A serine sits near the middle of this binding site, in a loop just beyond a helix, with an aspartate as its neighbor. It belongs to the target, a dinitrogenase iron-molybdenum cofactor biosynthesis domain-containing protein from Pseudomonadota. The binder is a 91-residue miniprotein that meets the site with four strands and a loop.

Target sequence: MKIAVASQEGLIVDTHFGHARQFLIYEVSGETCELLERRAVEQYCVGGQSMSSAIDGILAAVSDCHAVLVAMIGEPPRERLAAIGVQAVSDYANQPIDAALGDYARRQASE

Starting binder sequence: SESPLERRRRLLMAEVRRILREDGFNKPAFVNPNAFKPGRFVAVVEVDSPEKAEEVQRALERRGIPLELLLVAEVEDRGRRRFHAVFAVLQ

Every structure and every effect on binding described here is predicted by computation, not measured. Each candidate is built from and compared with the baseline, the best design so far. Substitutions are always in the binder.

## Candidate 1: Position 73

Ala73, on the binder's third strand, rests against Asp56 in a target helix. What does adding a hydroxyl with Ala73Ser do?

It is predicted to weaken binding. The model finds no reliable placement for this binder, so the reason is an inference: there may be little room here for even one extra atom.

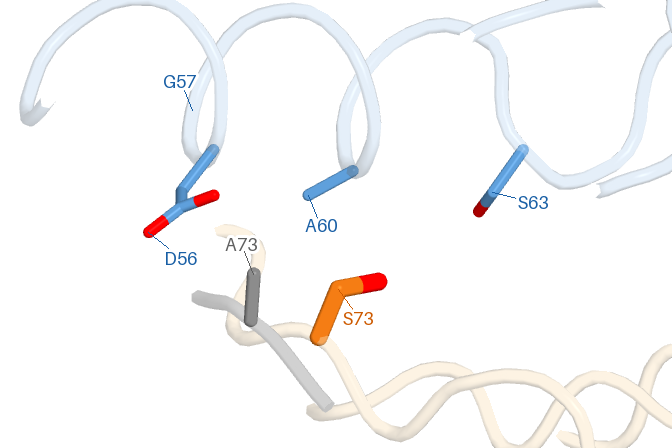
Ala73Ser, with the old side chain in gray, the new one in orange, and target Asp56, Gly57, Ala60 and Ser63 in blue. The close-ups each come from a single predicted structure, whose polar contacts are dashed; the text follows the consensus of the predictions, so the two can differ.

## Candidate 2: Position 86

The binder's Val86, on the fourth strand, touches target Ile84. How does Val86Asn, similar in size but polar, fare?

Predicted affinity is lower, and the bound arrangement is uncertain. An amide probably gives up water here without finding a hydrogen-bond partner on the isoleucine side chain.

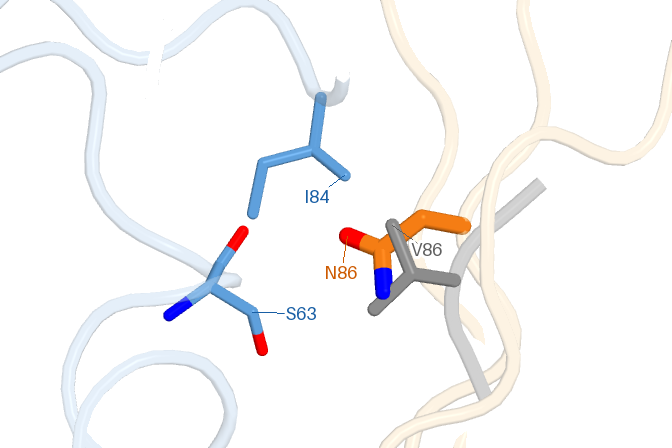
Val86Asn beside target Ser63 and Ile84.

## Candidate 3: Positions 33 and 42

Binder Pro33 only grazes target His66 and Gly85, while binder Val42 just reaches target Ile84 and Gly85. What follows from Pro33His + Val42Ile?

The pair is predicted to improve binding, and both substitutions enter the baseline. Ile42 now packs against target Ile84, while His33 stays marginal. Among other shifts, binder Asn32 moves its hydrogen bond from the backbone of target Asp64 to that of Cys65, and binder Leu70 leaves target Ile84. Isoleucine's longer nonpolar reach is a plausible cause, but neither substitution is tested alone.

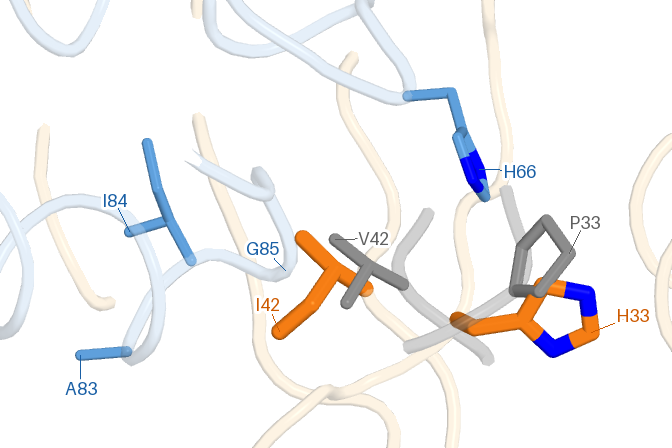
Pro33His + Val42Ile with target His66, Ala83, Ile84 and Gly85.

## Candidate 4: Position 86

Binder Val86 still leans on target Ile84. What happens when Val86Phe offers a larger hydrophobic surface?

The substitution is predicted to be severely damaging, and no dependable complex emerges. Together with the asparagine result, this suggests a space suited to something both nonpolar and compact.

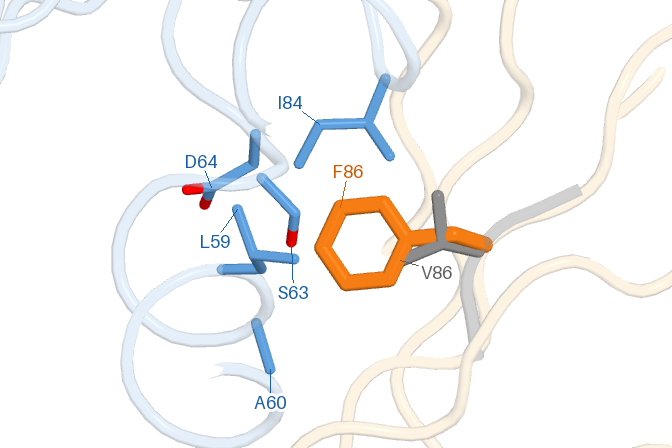
Val86Phe laid onto the baseline's pose, near target Leu59, Ala60, Ser63 and Ile84.

## Candidate 5: Position 44

Val44, on the binder's second strand, lies against target Ser63. How does Val44Ser compare?

It comes out far behind in the prediction, with no settled binding geometry. Two serines could in principle share a hydrogen bond, but the packing supplied by valine's branched shape seems to matter more.

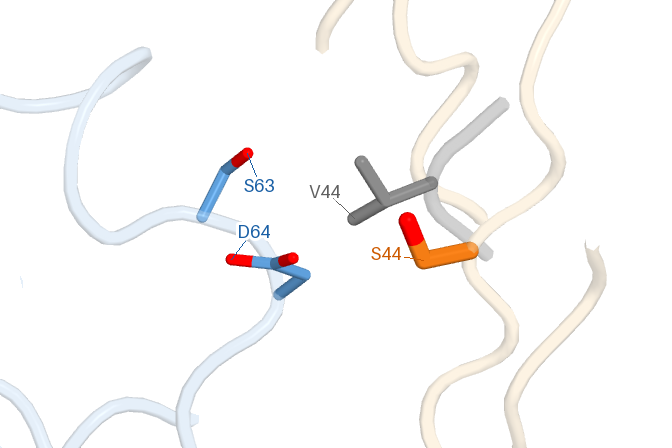
Val44Ser opposite target Ser63 and Asp64.

## Candidate 6: Position 76

Binder Glu76 forms a backbone-to-backbone hydrogen bond with Ala40 on a target strand. What is the effect of Glu76Leu?

It is predicted to impair binding. Leucine touches target Ala40 and Val41, but the backbone bond disappears, and binder Asp77 loses its packing with target Glu37 and its hydrogen bond to the Arg38 backbone. Although binder Ala35 and Phe36 gain contacts around target Gly85, these apparently do not repay the looser pairing along the strand.

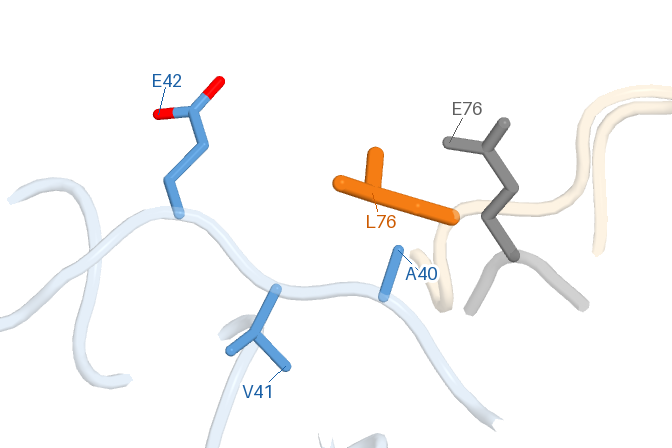
Glu76Leu alongside target Ala40, Val41 and Glu42.

## Candidate 7: Positions 36 and 84

Phe36, in a binder loop, covers target Ala82 and Ala83. Binder His84 hydrogen-bonds to target Ser63 and the Ala60 backbone, and touches Asp64. Where does Phe36Gly + His84Lys stand?

Its predicted affinity is much lower, and the binder cannot be placed with confidence. Glycine removes an aromatic surface and lysine replaces a rigid ring with a flexible chain, so either or both could be responsible.

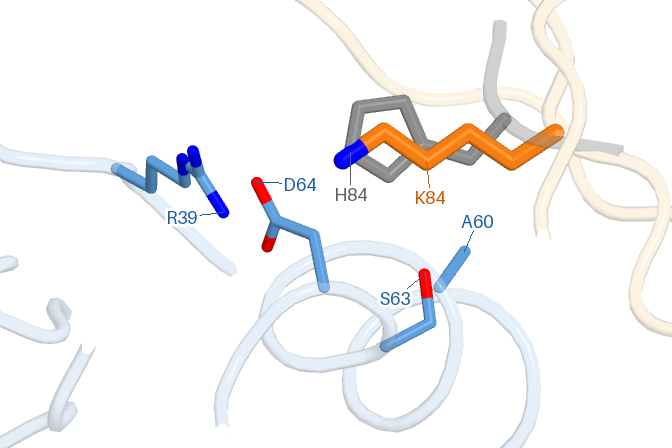
His84Lys near target Arg39, Ala60, Ser63 and Asp64.

## Candidate 8: Position 84

Binder His84 bridges target Ala60 and Ser63, and glutamine can also donate and accept hydrogen bonds. What does His84Gln do on its own?

It is predicted to weaken binding sharply, leaving no trustworthy view of the contacts. Polarity alone seems insufficient, perhaps because the imidazole ring holds its nitrogens just where these partners need them.

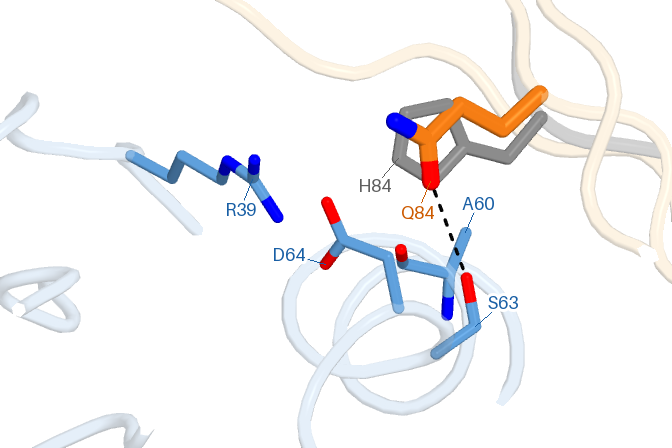
His84Gln facing target Arg39, Ala60, Ser63 and Asp64.

## Candidate 9: Position 32

Asn32, on the binder's first strand, hydrogen-bonds to the backbone of target Cys65. How does Asn32Leu turn out?

The prediction puts it far behind the baseline, without a well-defined complex. Leucine's side chain cannot form hydrogen bonds, so it would probably cover polar backbone atoms while offering them nothing.

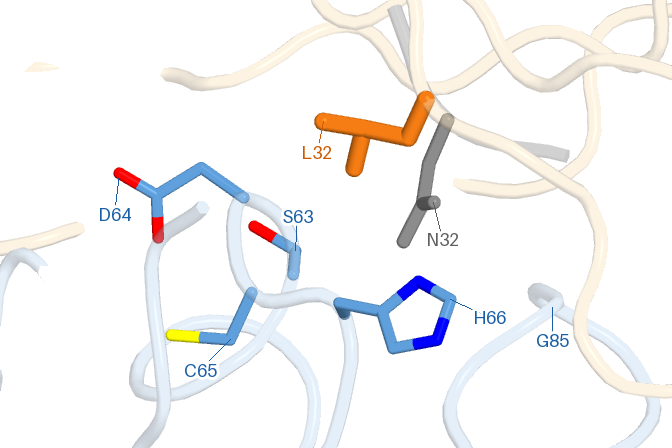
Asn32Leu by target Ser63, Asp64, Cys65, His66 and Gly85.

## Candidate 10: Positions 71 and 78

Binder Leu71 sits against target Leu59 and Ala60, while binder Arg78 only brushes target Arg38. What comes of Leu71Phe + Arg78Asp?

Predicted affinity is lower. Phenylalanine keeps leucine's partners and adds target Asp56, while Asp78 remains peripheral despite its complementary charge. Binder Asn32 trades its hydrogen bond to target Cys65 for packing against Gly85. That loss may matter, but it cannot be assigned to either substitution.

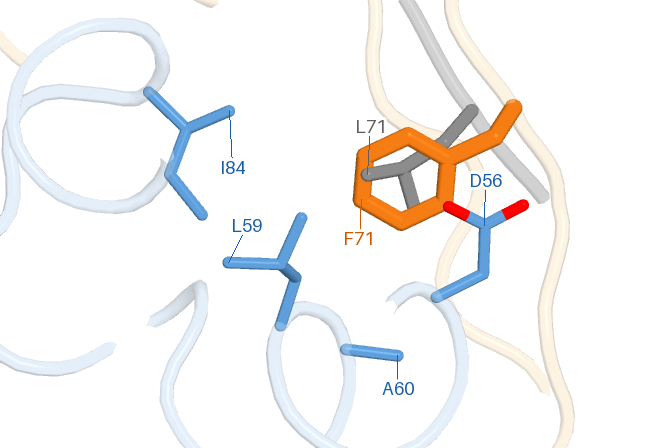
Leu71Phe among target Asp56, Leu59, Ala60 and Ile84.

## Candidate 11: Positions 36 and 84

Binder Phe36 contacts target Ala82 and Ala83, and binder His84 bonds to target Ala60 and Ser63. What if both stay aromatic, as in Phe36Tyr + His84Tyr?

The combination is predicted to be highly damaging, and its docking is unresolved. Tyrosine is unlikely to reproduce histidine's bonding geometry, though the added hydroxyl at position 36 may also contribute.

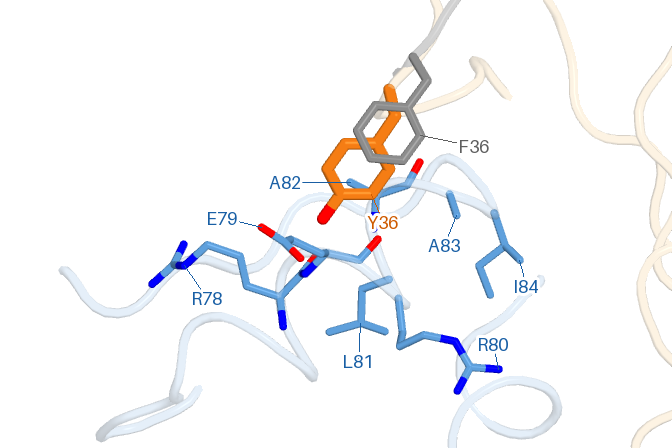
Phe36Tyr superimposed on the baseline's pose, beside target residues Arg78 through Ile84.

## Candidate 12: Position 73

The methyl group of binder Ala73 meets target Asp56. How does an amide serve there, in Ala73Asn?

It is predicted to impair binding greatly, and no credible placement results. Asparagine is larger than serine and carries a larger penalty, which fits crowding against the target helix.

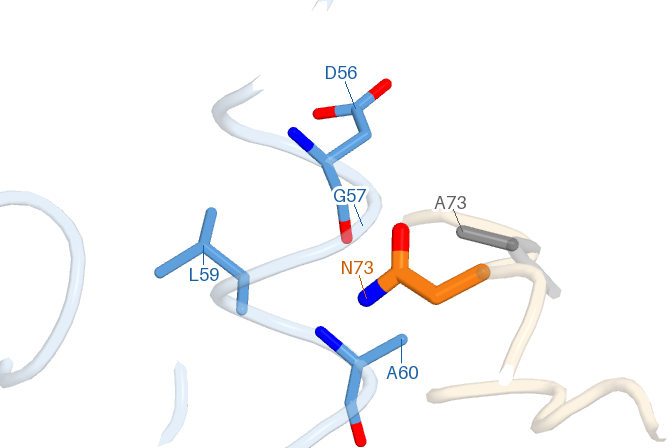
Ala73Asn laid over the baseline's pose, with target Asp56, Gly57, Leu59 and Ala60.

## Candidate 13: Positions 75 and 77

Binder Val75 nestles among target Arg39, Ala60 and Ala61. Binder Asp77 touches the like-charged target Glu37 and hydrogen-bonds to the Arg38 backbone. What does Val75Trp + Asp77Lys bring?

This candidate comes out far behind in the prediction, with its interface undetermined. Reversing the charge should relieve repulsion, but tryptophan may be too bulky, or lysine may forfeit a useful hydrogen bond. The two effects cannot be separated.

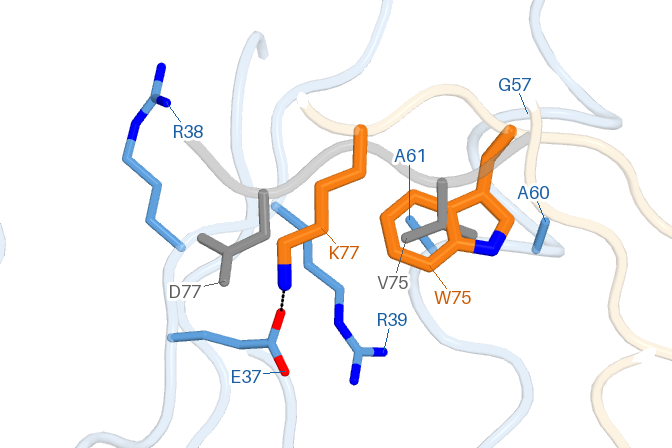
Val75Trp + Asp77Lys with target Glu37, Arg38, Arg39, Ala60 and Ala61.

## Candidate 14: Position 32

The short amide of binder Asn32 reaches the backbone of target Cys65. What happens with the longer, positively charged side chain of Asn32Lys?

It is predicted to strengthen binding greatly and joins the baseline. Lysine hydrogen-bonds to the backbones of target Ser63, Cys65, Ile84 and Gly85, and lies against Asp64 and Cys65. Binder Ala35 gains a backbone bond to target Gly85, although binder Asp77 loses contacts along the target strand.

Carbonyl oxygens near the ends of helices often lack partners and carry partial negative charge. Lysine's ammonium group probably satisfies such a cluster, linking two separate stretches of the target.

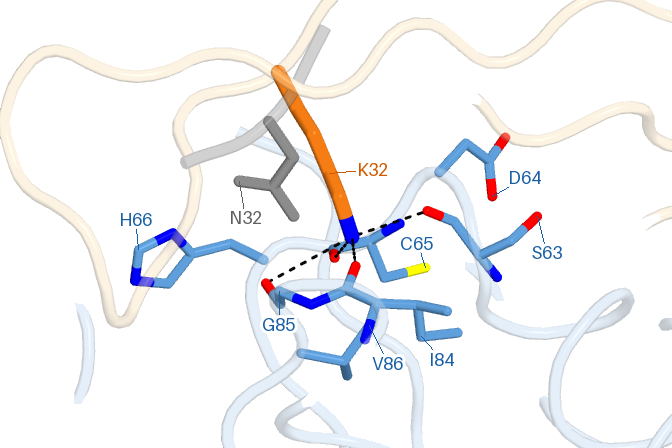
Asn32Lys amid target Ser63, Asp64, Cys65, Ile84 and Gly85.

## Candidate 15: Position 75

Binder Val75 contacts target Arg39, Ala60 and Ala61. How does the site respond to Val75Tyr?

The substitution is predicted to be tolerated, with essentially no change, so valine stays. Tyrosine keeps those partners, reaches target Gly57 and hydrogen-bonds to Arg39. Meanwhile binder Leu71 parts from target Ala60, and binder Val86 from target Ser63, so gains and losses may cancel.

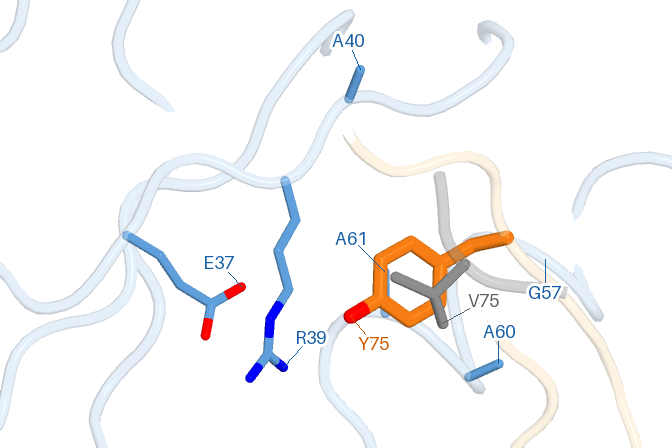
Val75Tyr near target Arg39, Gly57, Ala60 and Ala61.

## Candidate 16: Position 84

Binder His84 retains its hydrogen bonds to target Ala60 and Ser63. What does His84Tyr do when binder Phe36 is left alone?

Predicted affinity is far lower, and the model settles on no convincing complex. Tyrosine here is therefore harmful by itself in the prediction. As with glutamine, the likely cause is the loss of histidine's particular size and geometry.

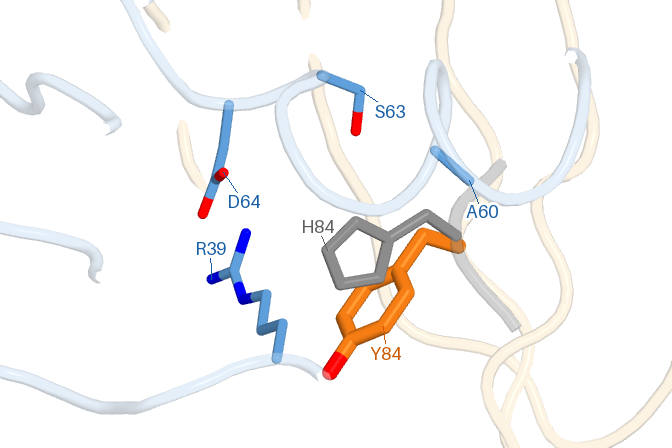
His84Tyr placed on the baseline's pose, by target Arg39, Ala60, Ser63 and Asp64.

## Candidate 17: Position 32

Binder Lys32 engages the backbone of target Ser63, Cys65, Ile84 and Gly85. How does Lys32Tyr, with a hydroxyl at its tip, compare?

It is predicted to weaken binding severely, and its contacts cannot be read reliably. A rigid, neutral ring presumably cannot thread between the carbonyls or complement their partial charges as lysine does.

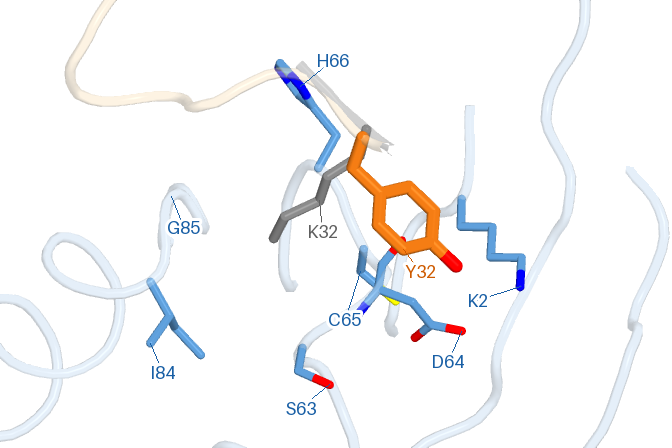
Lys32Tyr overlaid on the baseline's pose, with target Ser63, Asp64, Cys65, Ile84 and Gly85.

## Candidate 18: Position 73

Binder Ala73 still rests on target Asp56. What follows when Ala73Gly removes its methyl group?

The substitution is predicted to be strongly advantageous and is carried forward. Glycine itself only skims target Asp56 and Ala60, but binder Leu71 now reaches target Ile84, and binder Asp77 touches target Glu37 again. Although glycine usually destabilizes strands, here it may let the sheet settle closer to the helix. That reading also fits the serine and asparagine results.

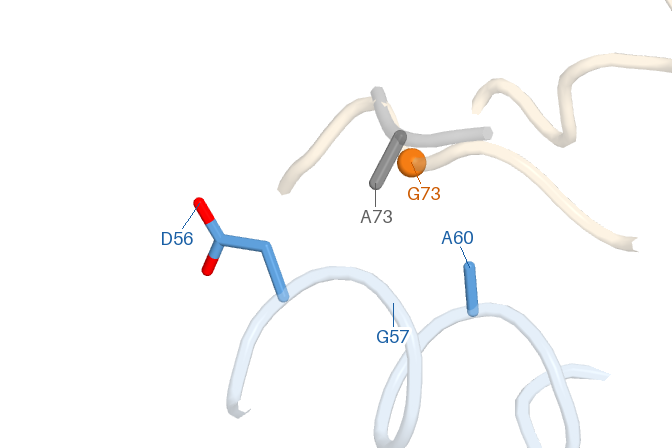
Ala73Gly opposite target Asp56, Gly57 and Ala60.

## Candidate 19: Position 44

Binder Val44 lies against target Ser63 and Asp64. What does the longer nonpolar chain of Val44Met do?

It is predicted to impair binding heavily. Methionine keeps target Asp64 but loses Ser63. Binder His84 gains packing against target Ala60, while binder Lys32 loses its bond to target Gly85. Since serine also fares badly, this position seems to need valine's compact shape, with extra length perhaps disturbing the nearby lysine.

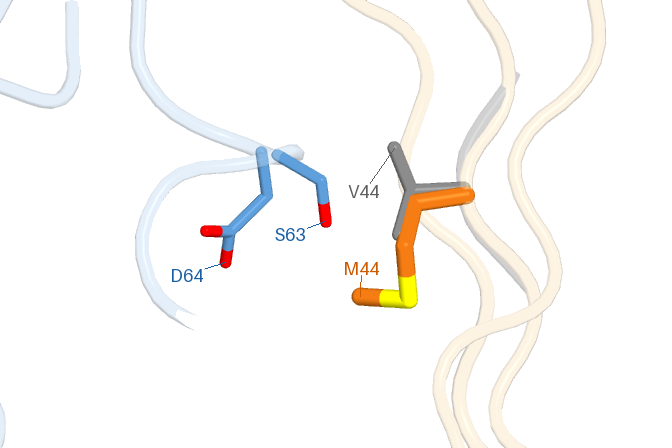
Val44Met beside target Ser63 and Asp64.

## The resulting design

Candidate 18, carrying Asn32Lys + Pro33His + Val42Ile + Ala73Gly, is the best overall and comes out far ahead of the starting design in the prediction, with a confidently modelled interface.

Final binder sequence: SESPLERRRRLLMAEVRRILREDGFNKPAFVKHNAFKPGRFIAVVEVDSPEKAEEVQRALERRGIPLELLLVGEVEDRGRRRFHAVFAVLQ

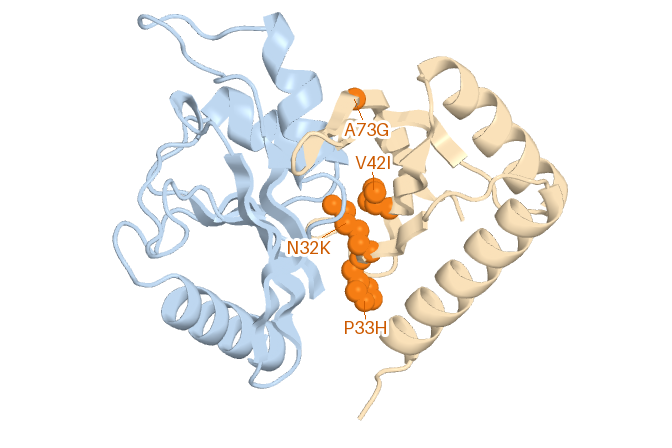
The whole final complex, with the target in pale blue, the binder in pale orange, and side chains that differ from the start as orange spheres.

## What this target wants from a binder

The predictions favor two polar anchors around target Ser63. Lysine at binder position 32 reaches the backbone at the ends of two target helices, far outperforming asparagine, while leucine and tyrosine fare badly. Histidine at binder position 84 bridges target Ala60 and Ser63, and neither glutamine nor tyrosine replaces it.

Around these anchors, the predictions favor closely fitted nonpolar side chains. In the binder, that means valine at 44 and 86, with glycine at 73 to leave room for the target helix. Binder Ile42, Leu70 and Leu71 gather around target Ile84, and binder Phe36 covers target Ala82 and Gly85, though their individual contributions are not isolated. Binder position 75 accepts valine or tyrosine, and glutamate is preferred to leucine at 76, where the backbone pairs with target Ala40.

The changes to avoid are added bulk at binder position 73, polar or oversized side chains at 44 and 86, and extra packing that comes at the cost of hydrogen bonds to the target's backbone.